Redesigning a nanobody against a Sphingomonas DUF4170 protein

The target, a DUF4170 domain-containing protein from Sphingomonas (possibly one domain of it): MSKMHLVFGGRVSDPQTLDFVDLKEVDLVGLFPDYESAEKAWRAAAQRTVDDAEMKYVVVPLHRLLEPELK

The starting nanobody, numbered sequentially rather than by an antibody scheme: QVQLVEYGGGSVQAGGYLRLSCVASGSTSSIIIEGWYRQAPGKERELVASILLRIIAVYADSVKGRFTISRDNAKNTVYLQMNSLKPEDTAVYYCAASSDPFKGYPYWGQGTQVTVSS

Predicted structure:
Amino acid sequence: MSKMHLVFGGRVSDPQTLDFVDLKEVDLVGLFPDYESAEKAWRAAAQRTVDDAEMKYVVVPLHRLLEPELK
Amino acid sequence: QVQLVEYGGGSVQAGGYLRLSCVASGSTSSIIIEGWYRQAPGKERELVASILLRIIAVYADSVKGRFTISRDNAKNTVYLQMNSLKPEDTAVYYCAASSDPFKGYPYWGQGTQVTVSS
């Protein structure tokens, strides 16, 4: 459970942040038991939207949400 | 641009409960993660719970099964329900928010004191 990886994406207005234009339109691709399966799903989602430069997909390891702040 | 205010702190006896609220105002549409941190005297600040995309909650092991993070999207308010409180839960609790889980939390509240006595 703590090693699950979330893949999600959507249209962003600021490519340097995850500033989604509409959170209701965010694509929750799925939760995956390891990075390898998450990376495959992320790659498939990125390929599906390759012609749309405003679409951004990410992999978030859920256990990292409990780590100290990044600098 | 984003302001966070915590409510709900106080003193309770061990085994008790409290509910904290964090009300957000300002330019909140880009916020995708909120968290509750706590800091006890002489200790480093630690993440207690976070909620991502307004639906995915993650908890520190020390509070799992006792604390619940939730959100009222209409009120732009994040809650922390704290049950079965222990003296070691005594700390200042801070609400924090970010538009990017990889870049840390740029927005913080002022904190609210929680004191649990035995």

Every structure and outcome here comes from comparing computed models, and none is measured.

1. Problem: The starting nanobody is the reference, meaning the best design so far. What do Ile32Leu in its CDR1 loop and Arg54His in CDR2 do? Solution: Predicted affinity is about unchanged. Leu32 keeps the contact with target Phe20 and adds target Leu23, while His54 only grazes Leu23, which Arg54 lies against. Binder Leu52 gains target Val60, and binder Leu53 loses target Val26. These small trades seem to cancel, and the reference stays.

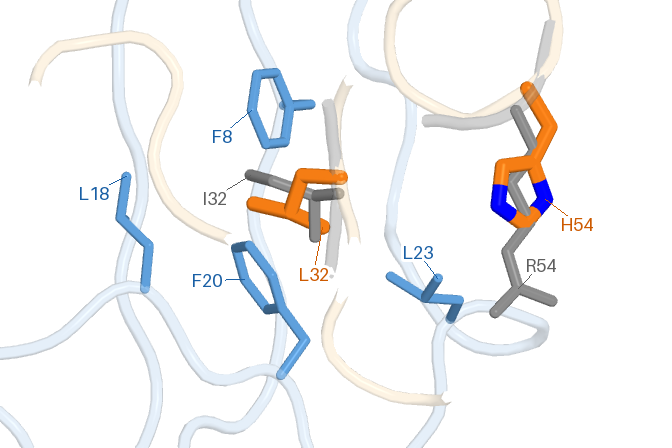
Ile32Leu and Arg54His near target Phe8, Leu18, Phe20 and Leu23, with old side chains gray, new ones orange and target residues blue. Dashes in these pictures mark polar contacts in a single prediction; a bond that most other predictions lack is treated as absent in the text.

2. Problem: How does the binder respond to Asp100Trp and Gly104Leu, both in CDR3? Solution: It is predicted to bind more weakly, with no reliable pose. In the reference, Asp100 rests on target Leu18 and Gly104 brushes target Leu70. Both replacements add bulk, and losing glycine restricts the backbone, so the loop may no longer fit.

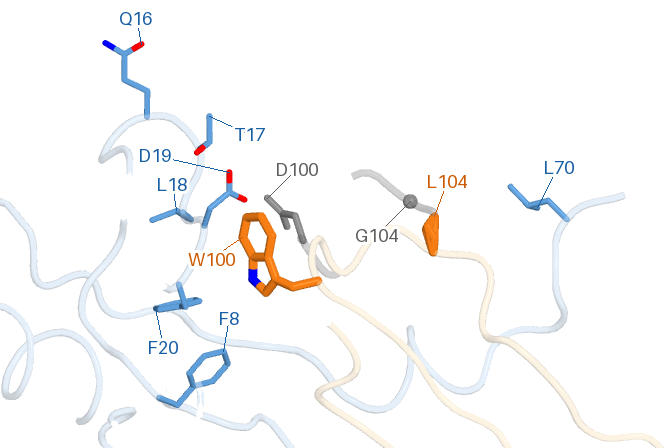
Asp100Trp and Gly104Leu near target Thr17, Leu18, Asp19 and Leu70.

3. Problem: What follows from Leu52Arg and Leu53Pro in CDR2? Solution: Predicted affinity falls, and the binder's placement becomes uncertain. Leu52 ordinarily meets target Leu6 and Leu65, and Leu53 covers target Phe8, Val26 and Leu28. A charge is probably costly on this hydrophobic surface, and proline could distort the loop.

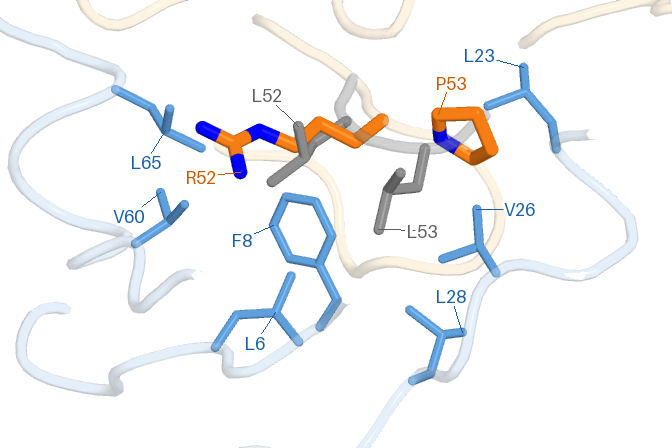
Leu52Arg and Leu53Pro, overlaid on the reference pose, near target Leu6, Phe8, Leu28 and Leu65.

4. Problem: What about Arg54Leu in CDR2 with Phe102Ile in CDR3? Solution: The pair gives a predicted loss and no dependable model of the complex. Arg54 lies against target Leu23 in the reference, and Phe102 against target Val60. Leucine would seem to suit the first contact, so suspicion leans toward losing the broad ring at 102, though neither replacement is tested alone.

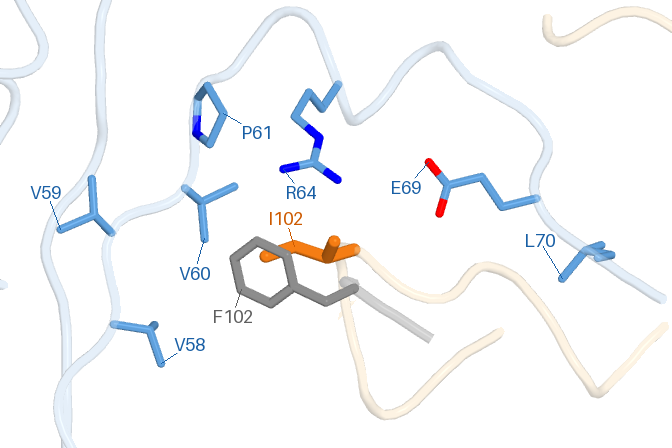
Phe102Ile near target Val60, Pro61, Arg64 and Leu70.

5. Problem: How do Phe102Met and Gly104Ile in CDR3 compare with the reference? Solution: Predicted binding is weaker, and the pose is unresolved. Methionine puts a flexible chain in place of the ring on target Val60, while isoleucine adds a branched side chain where glycine skims target Leu70. Either could unsettle the loop.

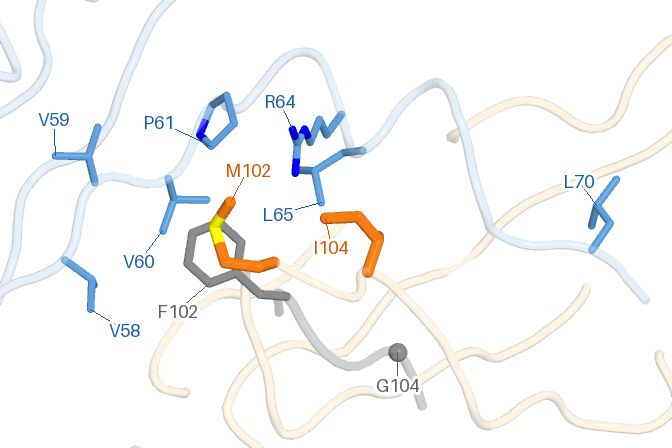
Phe102Met and Gly104Ile near target Val60, Arg64, Leu65 and Leu70.

6. Problem: What happens with Ile56Phe in CDR2 and Ser99Arg in CDR3? Solution: Predicted affinity rises sharply. Ile56 contacts target Leu6 and Leu62, whereas Phe56 sits on Leu6 and Leu28, where a flat ring may cover the strand leucines better. Arg99, like the serine, only grazes target Leu18, but also comes near target Asp19, whose opposite charge could help. The credit cannot be divided, and both replacements enter the new reference.

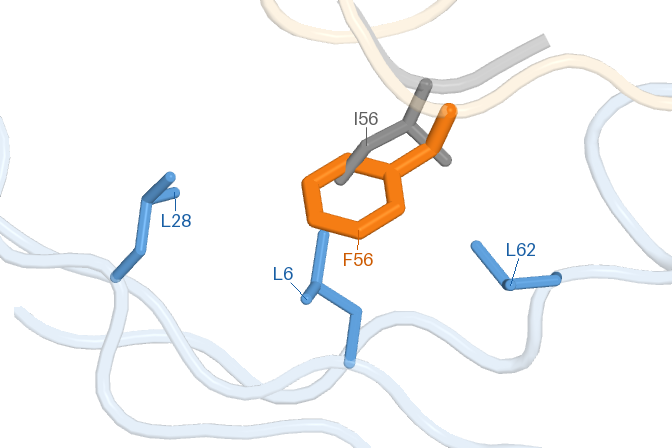
Ile56Phe near target Leu6, Leu28 and Leu62.

7. Problem: What is the effect of Asp100Leu and Pro101Ile in CDR3? Solution: This design is predicted to bind more tightly. Position 100 shifts from target Leu18 to Thr17 and Asp19, and position 101 trades faint contacts with target Leu18 and Leu65 for one with Val60. Binder Phe102 leaves target Leu18, gains Leu65 and forms a backbone hydrogen bond with Leu70, while binder Lys103 forms another with target Pro68. Removing an acid near target Asp19 and a rigid proline may let the loop settle along the target's tail. Both replacements are carried forward.

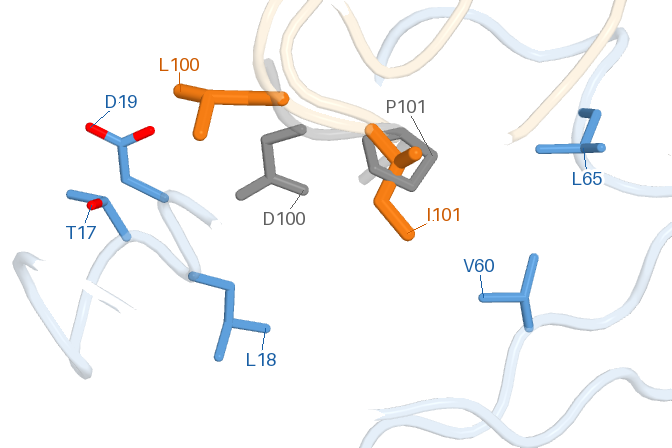
Asp100Leu and Pro101Ile near target Thr17, Leu18, Asp19 and Val60.

8. Problem: Where do Ile31Pro in CDR1 and Tyr105Arg in CDR3 lead? Solution: The result is a large predicted loss, without a trustworthy pose. Ile31 hardly reaches target Leu23, but proline could reshape CDR1. Tyr105 rests on target Pro68, and aromatic rings pair well with proline, a fit that arginine may not reproduce.

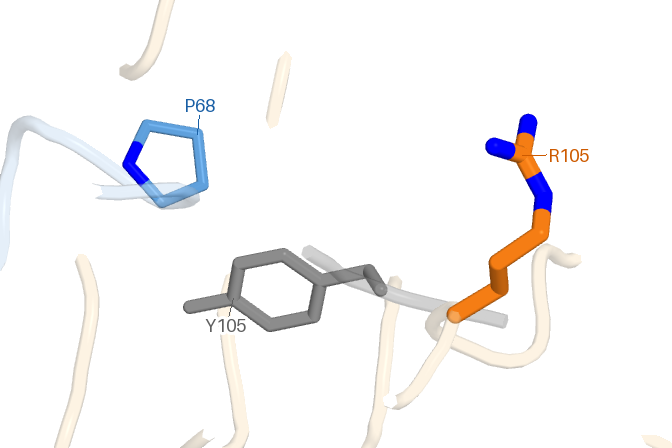
Tyr105Arg, overlaid on the reference pose, near target Pro68.

9. Problem: How does the binder fare with Ile32Met in CDR1 and Phe56Leu in CDR2? Solution: Predicted binding is much weaker, and no pose is convincing. In the reference, Ile32 nestles among target Phe8, Phe20 and Leu23, and Phe56 meets target Leu6 and Leu31. Both replacements remain hydrophobic, so shape probably matters as well as greasiness.

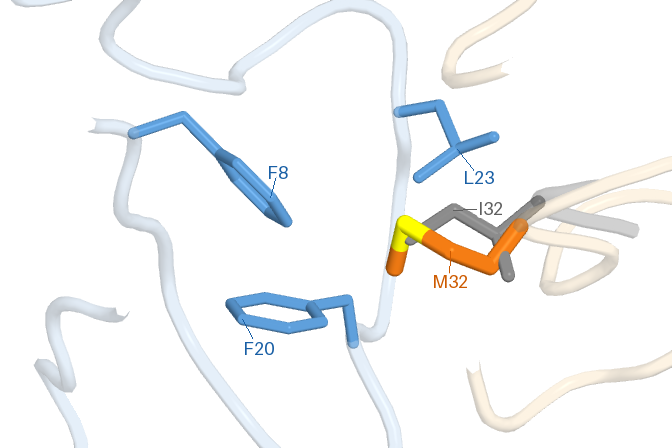
Ile32Met near target Phe8, Phe20 and Leu23.

10. Problem: What do Phe102Met and Gly104Gln do to CDR3? Solution: Predicted affinity falls steeply, leaving the binder's position in doubt. Phe102 by now contacts target Val60, Arg64, Leu65 and Leu70, and the backbones of binder residues 102 and 104 hydrogen-bond to target Leu70 and Pro68, respectively. As in design 5, losing the ring while enlarging 104 may disturb this close fit.

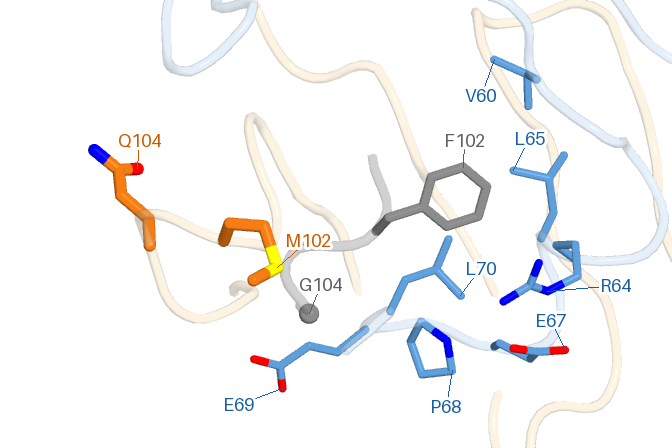
Phe102Met and Gly104Gln, overlaid on the reference pose, near target Val60, Arg64, Pro68 and Leu70.

11. Problem: What comes of Ser30His in CDR1 with Gly104Ala in CDR3? Solution: Predicted affinity holds roughly level. Ser30 only skims target Phe20 and Leu23, whereas His30 hydrogen-bonds to the backbone of target Val21. The backbone bond at 104 moves from target Pro68 to Glu69. Binder Lys103 swaps its bond to Pro68 for a salt bridge with Glu69, and binder Ile33 gains target Leu65, but binder Phe102 loses both its packing and its bond with target Leu70. A small side chain apparently fits at 104, yet the reference stands.

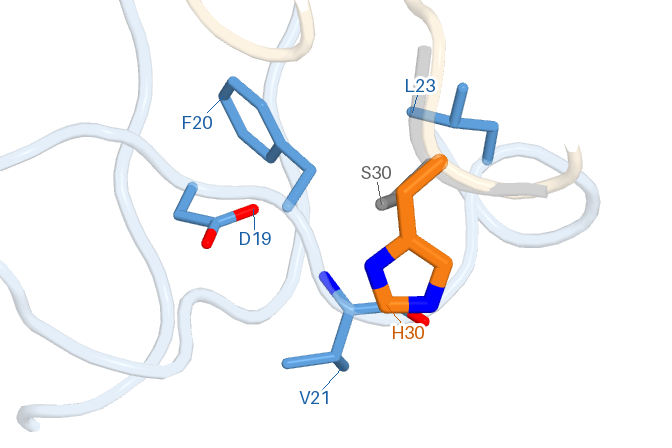
Ser30His near target Phe20, Val21 and Leu23.

12. Problem: What changes with Ser29Trp in CDR1 and Lys103His in CDR3? Solution: The binder is predicted to bind far more weakly. Trp29 brushes target Leu23, as serine does, and also Val21. His103 keeps the backbone bond to target Pro68, and binder Ser50 gains a hydrogen bond to the backbone of target Leu65. These contacts do not explain the loss.

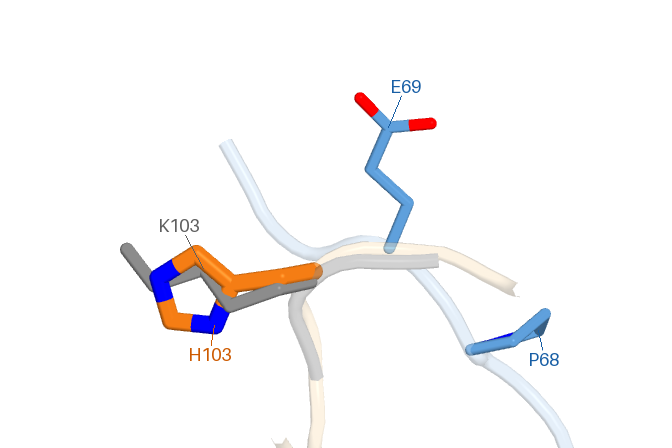
Lys103His near target Pro68 and Glu69.

13. Problem: How do Tyr59Val in CDR2 and Phe102Trp in CDR3 perform? Solution: They bring a predicted gain. Position 59 has only marginal contact with target Leu66 either way. Trp102 keeps target Val60, Arg64 and Leu70, including the backbone bond to Leu70, exchanges Leu65 for Pro61, and adds a hydrogen bond to the Arg64 backbone. Binder Ser50 also bonds to the backbone of target Leu65. Tryptophan's larger ring and NH donor offer a plausible explanation, although Val59 may contribute. This design becomes the reference.

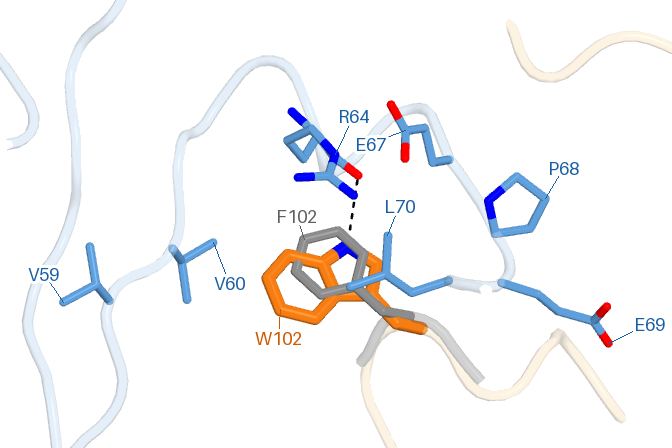
Phe102Trp near target Val60, Arg64, Pro68 and Leu70.

14. Problem: What results from Ser29Glu in CDR1 with Tyr105Arg in CDR3? Solution: Predicted affinity drops a long way. Glu29 remains barely in reach of target Leu23, while Arg105 gives up tyrosine's contact with target Pro68 and finds no lasting partner. Binder Trp102 loses both hydrogen bonds and binder Ser50 loses its own, though binder Ile101 gains target Phe8. Together with design 8, this suggests that Tyr105 helps hold CDR3 against the tail.

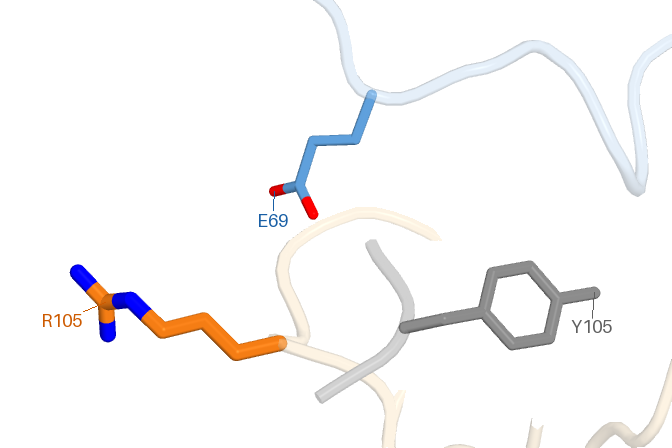
Tyr105Arg near target Glu69, with the earlier binder overlaid on the new pose.

15. Problem: What is the outcome of Phe56Leu in CDR2 and Ile101Arg in CDR3? Solution: Predicted binding is far weaker, with no reliable docking arrangement. Phe56 spans target Leu6, Leu28 and Leu31, which leucine may be too small to cover, echoing design 9. Arginine also brings a charge to where Ile101 grazes the nonpolar target Val60.

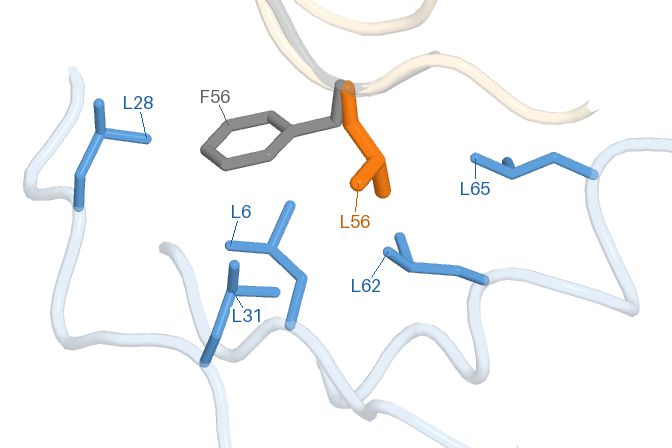
Phe56Leu, overlaid on the reference pose, near target Leu6, Leu28 and Leu31.

16. Problem: What do Ser50Leu in CDR2 and Ile101Val in CDR3 bring? Solution: A large predicted loss follows, and the pose is uncertain. Leucine lacks the hydroxyl that can bond Ser50 to the backbone of target Leu65, and it needs more room. Valine only trims a side chain that scarcely meets target Val60, so position 50 is the likelier, though unproven, cause.

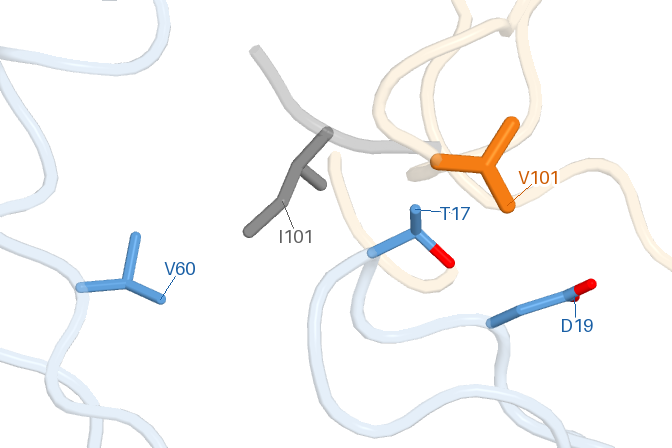
Ile101Val, overlaid on the reference pose, near target Thr17, Asp19 and Val60.

17. Problem: How does Val58Phe in CDR2 combine with Leu100Ser in CDR3? Solution: Predicted affinity falls heavily. Phe58 adds target Leu62 to valine's contacts with Leu65 and Leu66, but Ser100 only grazes target Leu18 and Asp19, whereas leucine presses against Asp19. Binder residues 29, 30 and 52 gain contacts with target Leu23, Val21 and Leu6, respectively. Meanwhile, binder Ile32 loses Leu23 and binder Trp102 loses both hydrogen bonds. The new contacts seem a poor trade for that anchoring.

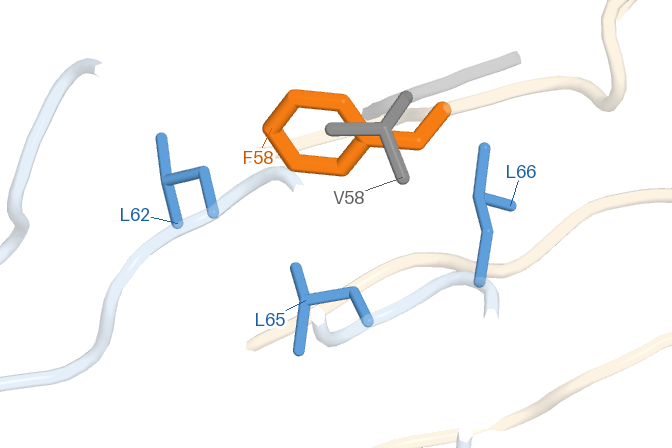
Val58Phe near target Leu62, Leu65 and Leu66.

18. Problem: What happens with Leu52Asp in CDR2 and Trp102Tyr in CDR3? Solution: The design is predicted to bind much more weakly, and its placement is unclear. Aspartate puts a charge where Leu52 meets target Leu65, as arginine does in design 3. Tyrosine stays aromatic but may not reproduce tryptophan's packing or its bond to the backbone of target Arg64. Either could account for the loss.

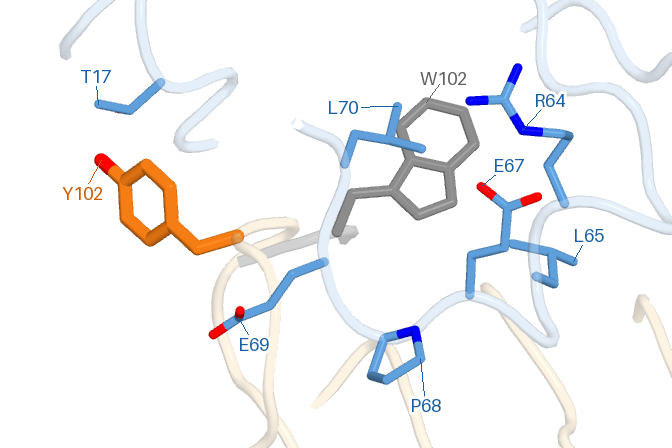
Trp102Tyr, overlaid on the reference pose, near target Arg64, Leu65, Pro68 and Leu70.

Design 13 is the best overall, carrying Ile56Phe, Tyr59Val, Ser99Arg, Asp100Leu, Pro101Ile and Phe102Trp. Its interface is modelled with confidence, and its predicted binding is far stronger than the starting nanobody's.

Its sequence: QVQLVEYGGGSVQAGGYLRLSCVASGSTSSIIIEGWYRQAPGKERELVASILLRIFAVVADSVKGRFTISRDNAKNTVYLQMNSLKPEDTAVYYCAASRLIWKGYPYWGQGTQVTVSS

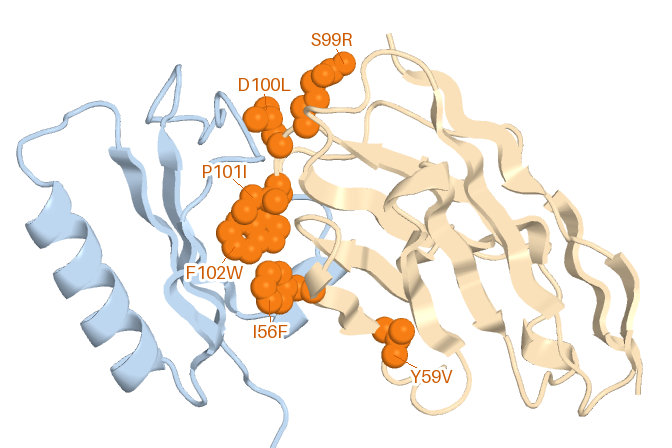
The final complex, with the target pale blue, the binder pale orange and side chains that differ from the start as orange spheres.

Because every design pairs two replacements, preferences at single positions are inferences. The predictions favor a binder that covers the target's hydrophobic strands and helix. Binder Phe56 supplies an aromatic ring for target Leu6, Leu28 and Leu31. Aliphatic side chains at binder positions 32 and 53 cover target Phe8, with 32 also reaching Phe20 and Leu23. Binder Leu47, Leu52 and Val58 meet target Leu65 and Leu66, and the small, polar binder Ser50 bonds to the Leu65 backbone.

In CDR3, the predictions favor leucine at 100 beside target Asp19, isoleucine at 101, and tryptophan at 102 against target Val60, Pro61, Arg64 and Leu70. They also favor glycine or alanine at 104, tyrosine at 105 on target Pro68, and backbone hydrogen bonds from residues 102 to 104 to the target's tail. They argue against charge at binder position 52, proline at 31 or 53, leucine at 56, nonaromatic residues at 102, bulk at 50 or 104, and arginine at 105.